# Mutations in a minibinder against a DUF5872 domain-containing protein

The binder covers a largely helical surface of a DUF5872 domain-containing protein, where aromatic and aliphatic side chains lie among lysines, arginines and stretches of loop. Every structure and binding outcome described here is computed rather than measured.

Target sequence: MTNTRRMRKKRKNKTRKNSKKMSKKPKKVGGKIYFEDHPEFRPNLSPRQMFKMGSFGGTYWRPIKSKFYDGELRNKHKKYSKLGWWKGISEDNLTRPFNKYDVKINKYGKKVGTTLNFWEDKGWIDKQDPYGWVQWYCEFYTGRRSKDDERQISRFNKLAGPKGRFRKWLITQIMKKGGKNKWNDHSISPAIRQTLQHWAYKLTKKDFNDELKERKKK

Starting binder sequence: NIEEVQDQLLVEANEYPESPGFFEELFKIYKRLLKENPELTEEEKKELYKVYLMIKKEGKEDLEEKQ

Here is the predicted structure of the unmutated complex.
Amino acid sequence: MTNTRRMRKKRKNKTRKNSKKMSKKPKKVGGKIYFEDHPEFRPNLSPRQMFKMGSFGGTYWRPIKSKFYDGELRNKHKKYSKLGWWKGISEDNLTRPFNKYDVKINKYGKKVGTTLNFWEDKGWIDKQDPYGWVQWYCEFYTGRRSKDDERQISRFNKLAGPKGRFRKWLITQIMKKGGKNKWNDHSISPAIRQTLQHWAYKLTKKDFNDELKERKKK
Amino acid sequence: NIEEVQDQLLVEANEYPESPGFFEELFKIYKRLLKENPELTEEEKKELYKVYLMIKKEGKEDLEEKQ
């Protein structure tokens, strides 16, 4: 009997038990992603949608090195293939080396989200999710819960949440360049929109209007 | 245009974690954007500086919250 077999049984049983009692997988409420145990976390793009729309210049899942692991991490996206997340997405648009970043892959045509190598060199890479926030989101989306969830949800909310600086900044730029009727004009702040997409968020008409209502209360 | 330069500052700064090295990188980004956009008017340079200060203030607050 190997320790590997024993460990697989523990993980398998724990996951099934938790799934039956409390769903940690997302639900659709009003056509929007909803996590029962974290109502404060409201991304509106699934991992599949983020990558199908075109993100990270095709480089997100490239081989990387980490201070926490011997050798090279690679093929970490393949654990999600059985979920259908990569259907219709070429391997070349998931694992491009960094020097082959292709801005034409990105939904908004802007080069953003390029600093993972810098973070790796500085030792800022998380041991649990060495690829960063999107890897954390992929695991959370499948039902993983960990001590890191509060921190990662807070990071999302500070950037892309209802009071997030990138969401609010985008709405400010829309009002400057064209007003209410231009909320979905992708030529306005495309780099901000691309960044928000890398945080699993796309501005909606409702979120735009809700922020404007809040600004009027002042 | 100034709005595109402001967006670029915000995007590039966000790619660095809030740590002691963040502020040096932020300042380098800001100075480079000024150098790369010499056509900005003095008023537009002030608008870019306001964005730099906003990011700097938010970075200090984020670092203090981690304490």

The binder has 67 residues, so all residue numbers above 100 belong to the target. Binder helix 1 lies across target F166, W169 and I192 and reaches the loop around G113. The following binder loop approaches W124, while helix 3 meets W169 and R165. Each design is compared with the baseline, the best design up to that point.

## 1. D7I

According to the prediction, D7I makes the binder far worse at holding the target. In helix 1, D7 hydrogen-bonds to target W169, Q173 and S189. Isoleucine offers only nonpolar contact, with F166, A191 and I192, and the binder shifts position. Hydrophobic packing apparently cannot replace the polar network.

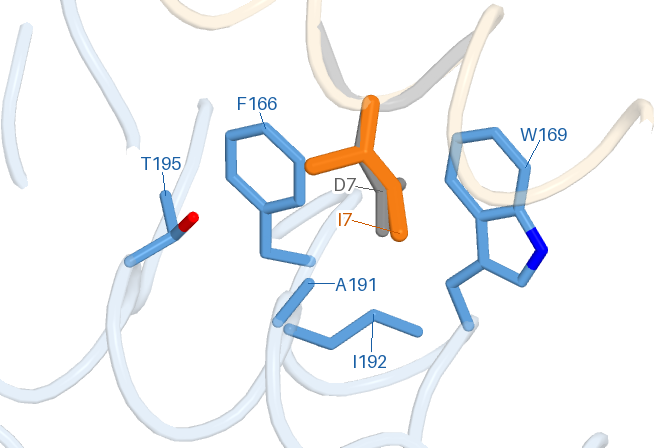
D7I near target F166, W169, A191 and I192, with the old binder laid onto the new pose, the old side chain gray, the new one orange and target residues blue. The close-ups each come from a single predicted structure, whose polar contacts are dashed; the description keeps to bonds found in a majority of the models.

## 2. Y16W

Y16W has essentially no effect on predicted binding. At the end of helix 1, tyrosine rests against target F118, whereas tryptophan meets W124 and R155. Binder P17 loses its contact with W124, and D7 its hydrogen bond to Q173. Gains and losses seem to balance, and Y16 stays.

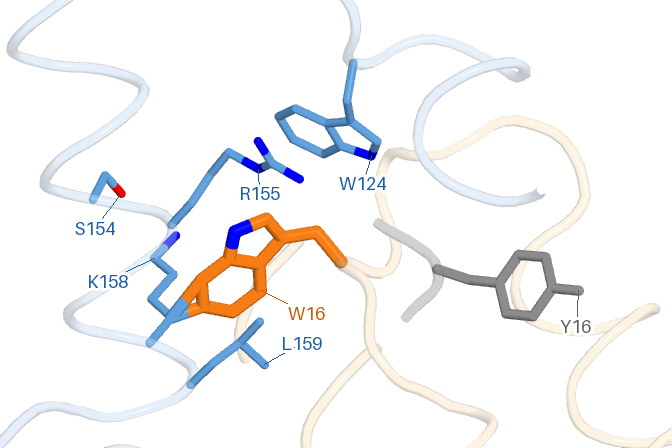
Y16W near target W124, R155 and L159, with the old binder laid onto the new pose.

## 3. S19Y

Our model suggests that S19Y enhances recognition of the target. Serine, in the loop after helix 1, only grazes target W124. Tyrosine reaches F118 and K122, and its ring plausibly suits both the aromatic side chain and the hydrocarbon stem of the lysine. S19Y enters the baseline.

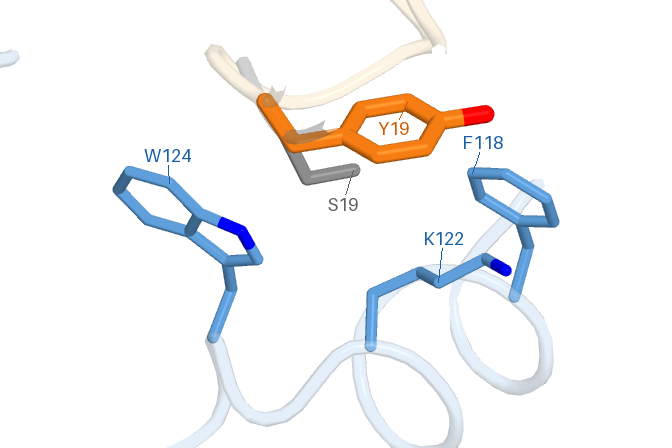
S19Y with target F118, K122 and W124.

## 4. Q6Y

Q6Y is predicted to weaken the binder's hold. Both side chains lie against target W169 from helix 1, so the ring finds no additional partner. Neighboring D7 loses its hydrogen bond to Q173, but Y16W loses the same bond without penalty, so the contacts do not fully explain the decline.

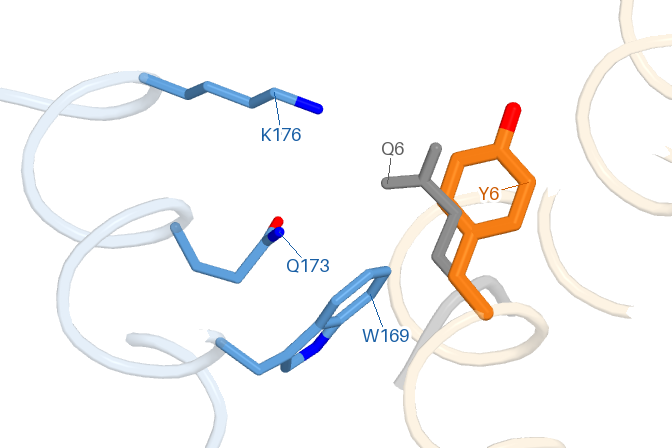
Q6Y with target W169, Q173 and K176.

## 5. L10Y

The computed effect of L10Y is neutral. Tyrosine keeps the contacts of this helix 1 leucine with target F166, W169 and I192 and adds R165. Binder E3 and E4 gain salt bridges, while Q6 leaves W169 and the D7 bond to Q173 disappears. The site appears to accept a ring without rewarding it, and L10 is retained.

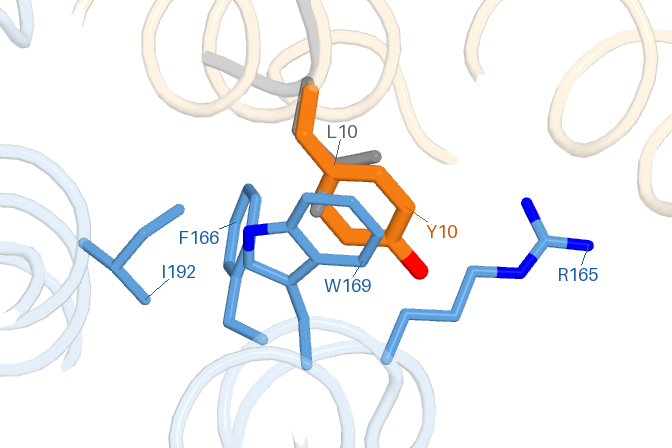
L10Y with target R165, F166, W169 and I192.

## 6. V11M

Modelling suggests that V11M greatly hinders recognition. Valine in helix 1 fits among target V112, A191 and I192, while methionine touches only V112. Binder L10 also loses I192, and E15 loses hydrogen bonds to G113 and T115. The longer side chain probably fits this space poorly and disturbs its neighbors.

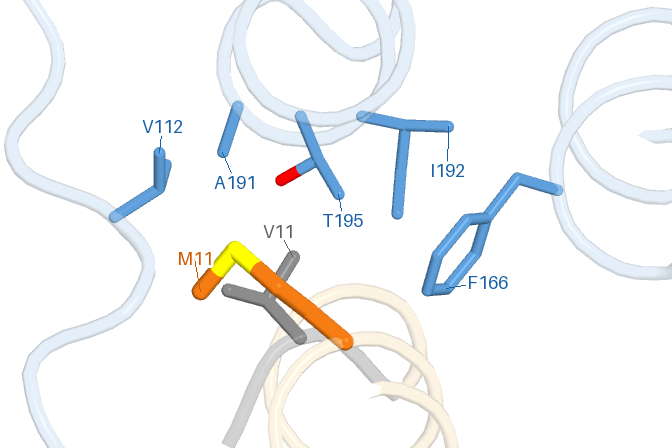
V11M with target V112, A191 and I192.

## 7. V51G

In the prediction, V51G leaves the binder much less able to hold the target. Valine in helix 3 sits against target W169, which glycine scarcely reaches, and the pose shifts. Lost packing is a likely cause, although glycine may also destabilize the helix.

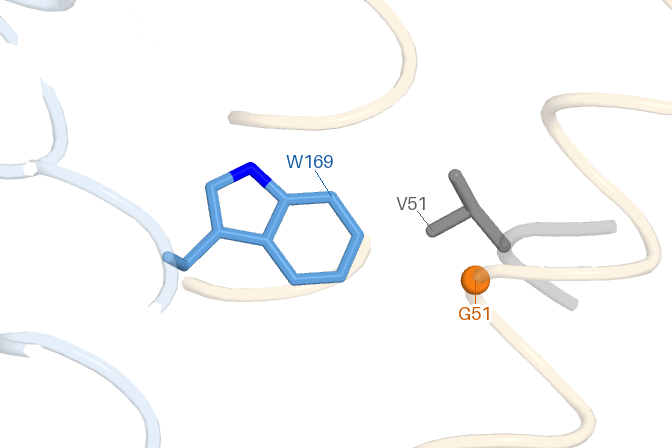
V51G beside target W169.

## 8. N14F/K57Q/E58W

N14F/K57Q/E58W is favorable for predicted binding. In helix 1, N14 touches target F166, and phenylalanine extends this contact to L159, a reasonable match for a nonpolar patch. In helix 3, W58 gives up the glutamate's salt bridge to R165 but still lies against that arginine and forms a backbone hydrogen bond with it. Binder E61 now supplies a salt bridge to R165. Position 57 has no steady target contact before or after. No mutation can be credited alone, and all three join the baseline.

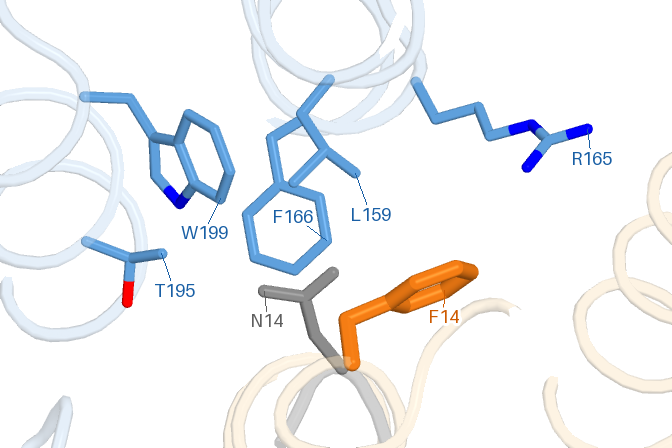
N14F with target L159, F166, T195 and W199.

## 9. D7K/E15K/K66T

Our model suggests that D7K/E15K/K66T severely impairs recognition. In the baseline's helix 1, D7 bonds to target W169, Q173 and S189, and E15 to G113, T114, T115 and W119. K66 in helix 3 only brushes W124. The mutant cannot be placed reliably, so its contacts are unknown. Reversing two charges against a basic surface plausibly disrupts both networks, but the individual effects are not separated.

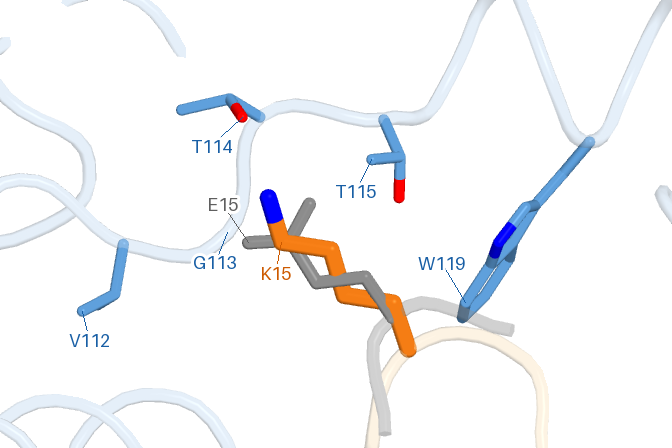
E15K near target G113, T114, T115 and W119, with the variant laid onto the earlier design's pose.

## 10. L63E

According to the prediction, L63E makes the binder no better or worse at holding the target. Neither side chain at this helix 3 position makes lasting target contact, which may be why the added negative charge brings no benefit. The baseline keeps L63.

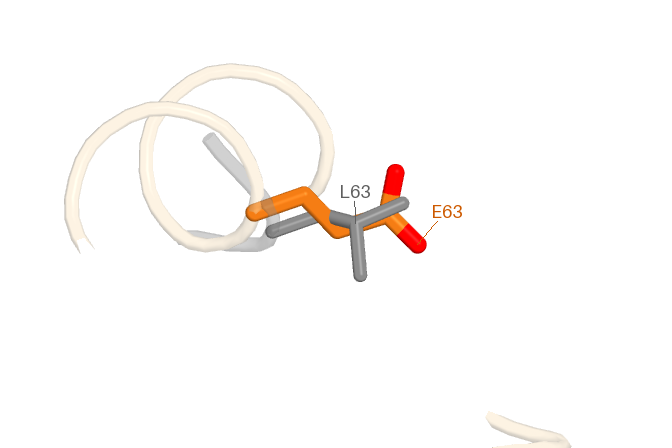
L63E, with no target residue close enough to be drawn.

## 11. E61G

E61G is unfavorable in the model. Glycine removes a salt bridge from helix 3 to target R165, and binder E15 also loses hydrogen bonds to T114 and T115. The missing charge pair is a likely contributor, perhaps along with greater helix flexibility.

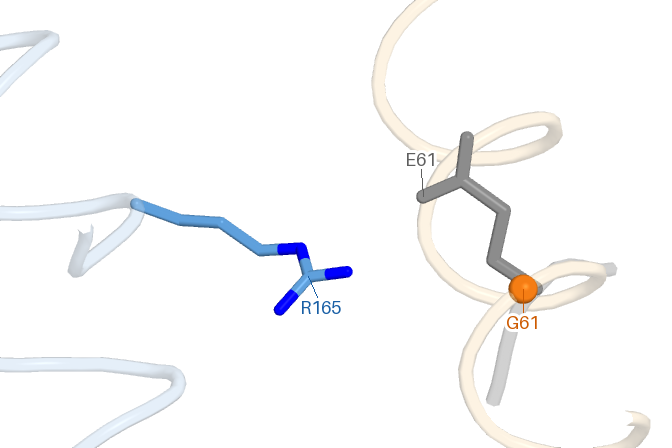
E61G beside target R165.

## 12. D62T

The model indicates that D62T hinders recognition. Aspartate in helix 3 forms salt bridges with target K158 and R165, whereas threonine offers only a hydrogen bond to R165. Binder K66 also comes close to the like-charged K158. This basic patch seems to prefer an acid to a neutral hydroxyl, even though binder E18 picks up a salt bridge to R165.

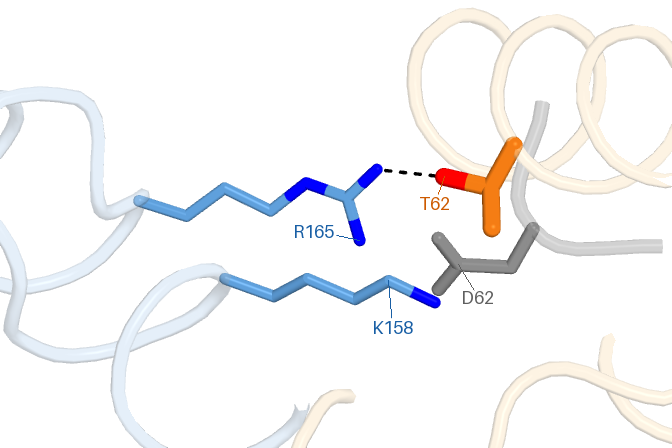
D62T with target K158 and R165.

## 13. Q6M/D7G/V51A

Q6M/D7G/V51A is predicted to loosen the binder's hold greatly. M6 maintains contact with target W169, but G7 loses the hydrogen bonds to W169, Q173 and S189, and A51 no longer reaches W169. The result agrees with the single mutations at positions 7 and 51, although the share of each change is unknown.

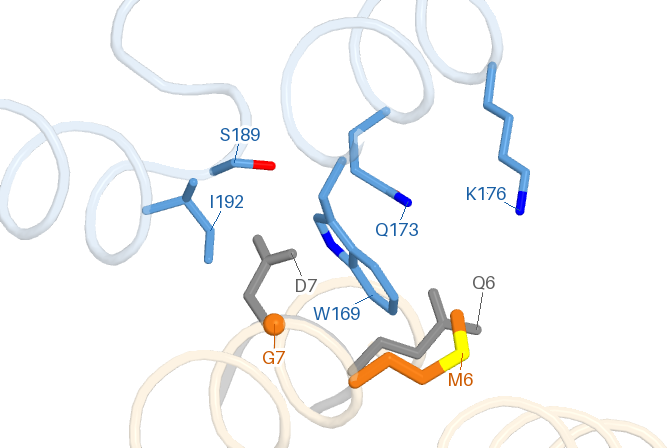
D7G and Q6M with target W169, Q173, S189 and I192.

## 14. E4D/Q6A/L10M

The computed effect of E4D/Q6A/L10M, all in helix 1, is unfavorable. Position 4 goes from no steady contact to grazing target K177, and A6 still touches W169. M10 retains F166 and W169 but exchanges I192 for R165, while binder E61 loses its salt bridge to R165. The tolerated L10Y keeps I192, so that contact may matter, but no mutation is isolated here.

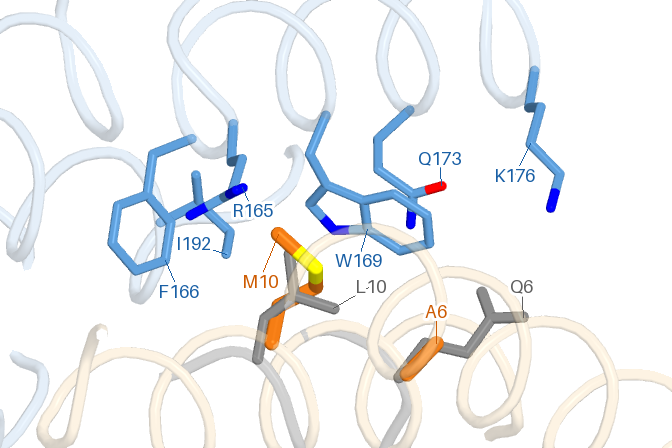
L10M and Q6A with target R165, F166, W169 and I192.

## 15. P17S

Our model suggests that P17S improves recognition. The loop proline rests against target W119 in the baseline, while serine has no steady target contact. The gains lie elsewhere, as binder V11 meets I192 and F14 meets T195, although E15 loses some hydrogen bonding. A more flexible loop may let helix 1 settle against the nonpolar patch. P17S is carried forward.

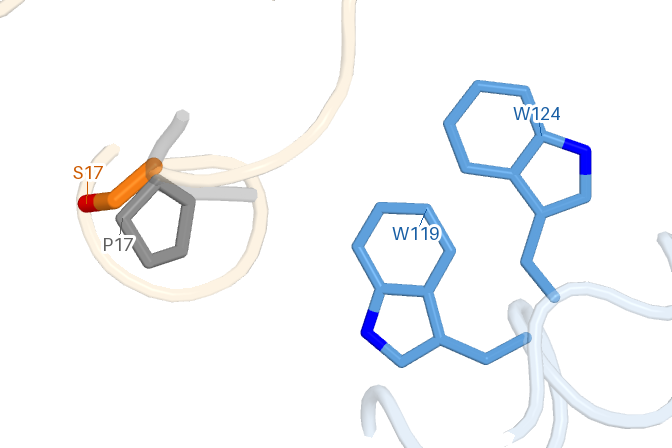
P17S with target W119 and W124.

## 16. E3L

E3L leaves the binder's predicted hold about the same. Near the start of helix 1, both side chains lie against target K177, and L3 adds a backbone hydrogen bond to Q173. The charge here appears dispensable, but the mutation offers no clear advantage and is not adopted.

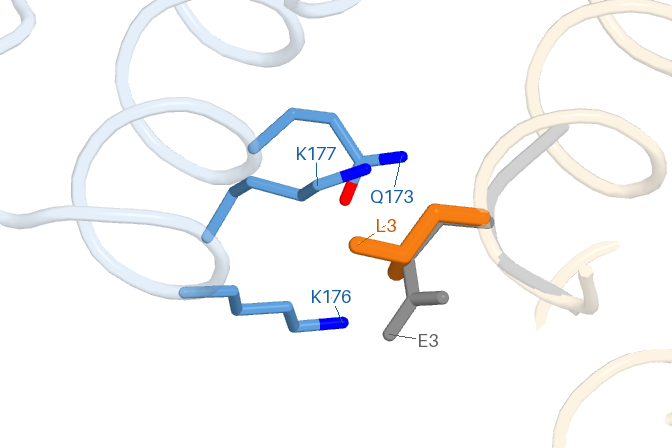
E3L with target Q173, K176 and K177.

## Final design and target preferences

The best design is N14F/P17S/S19Y/K57Q/E58W, from design 15. It is predicted to bind far better than the starting binder, with a confidently modelled interface.

Final binder sequence: NIEEVQDQLLVEAFEYSEYPGFFEELFKIYKRLLKENPELTEEEKKELYKVYLMIKQWGKEDLEEKQ

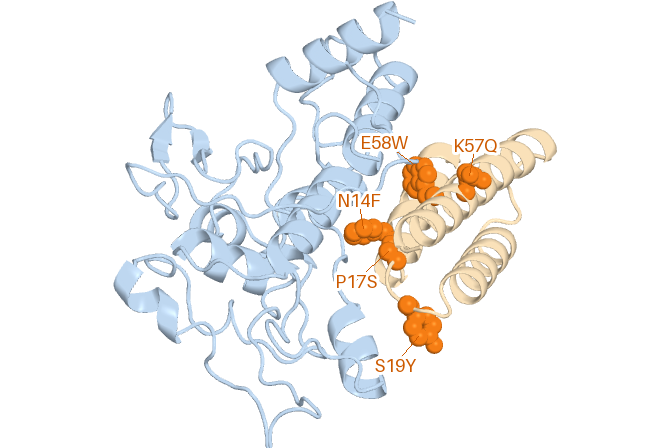
The final complex, with the target pale blue, the binder pale orange and the side chains that differ from the start as orange spheres.

The predictions favor a helix 1 that combines polar anchors with a nonpolar face. Aspartate at position 7 bonds to target W169, Q173 and S189, and glutamate at 15 engages G113 through T115. Between them, leucine or tyrosine at 10 and a compact valine at 11 cover the patch around F166 and I192. F14 extends that coverage to L159, T195 and W199, although it is tested only together with Q57 and W58.

In the binder loop, the predictions favor tyrosine at 19, against F118, and serine over proline at 17. In helix 3, they favor valine at 51, against W169, and acids at 61 and 62, facing the patch formed by K158 and R165. They argue against removing or reversing these interface acids, shrinking V51, or placing methionine at 11 or tyrosine at 6.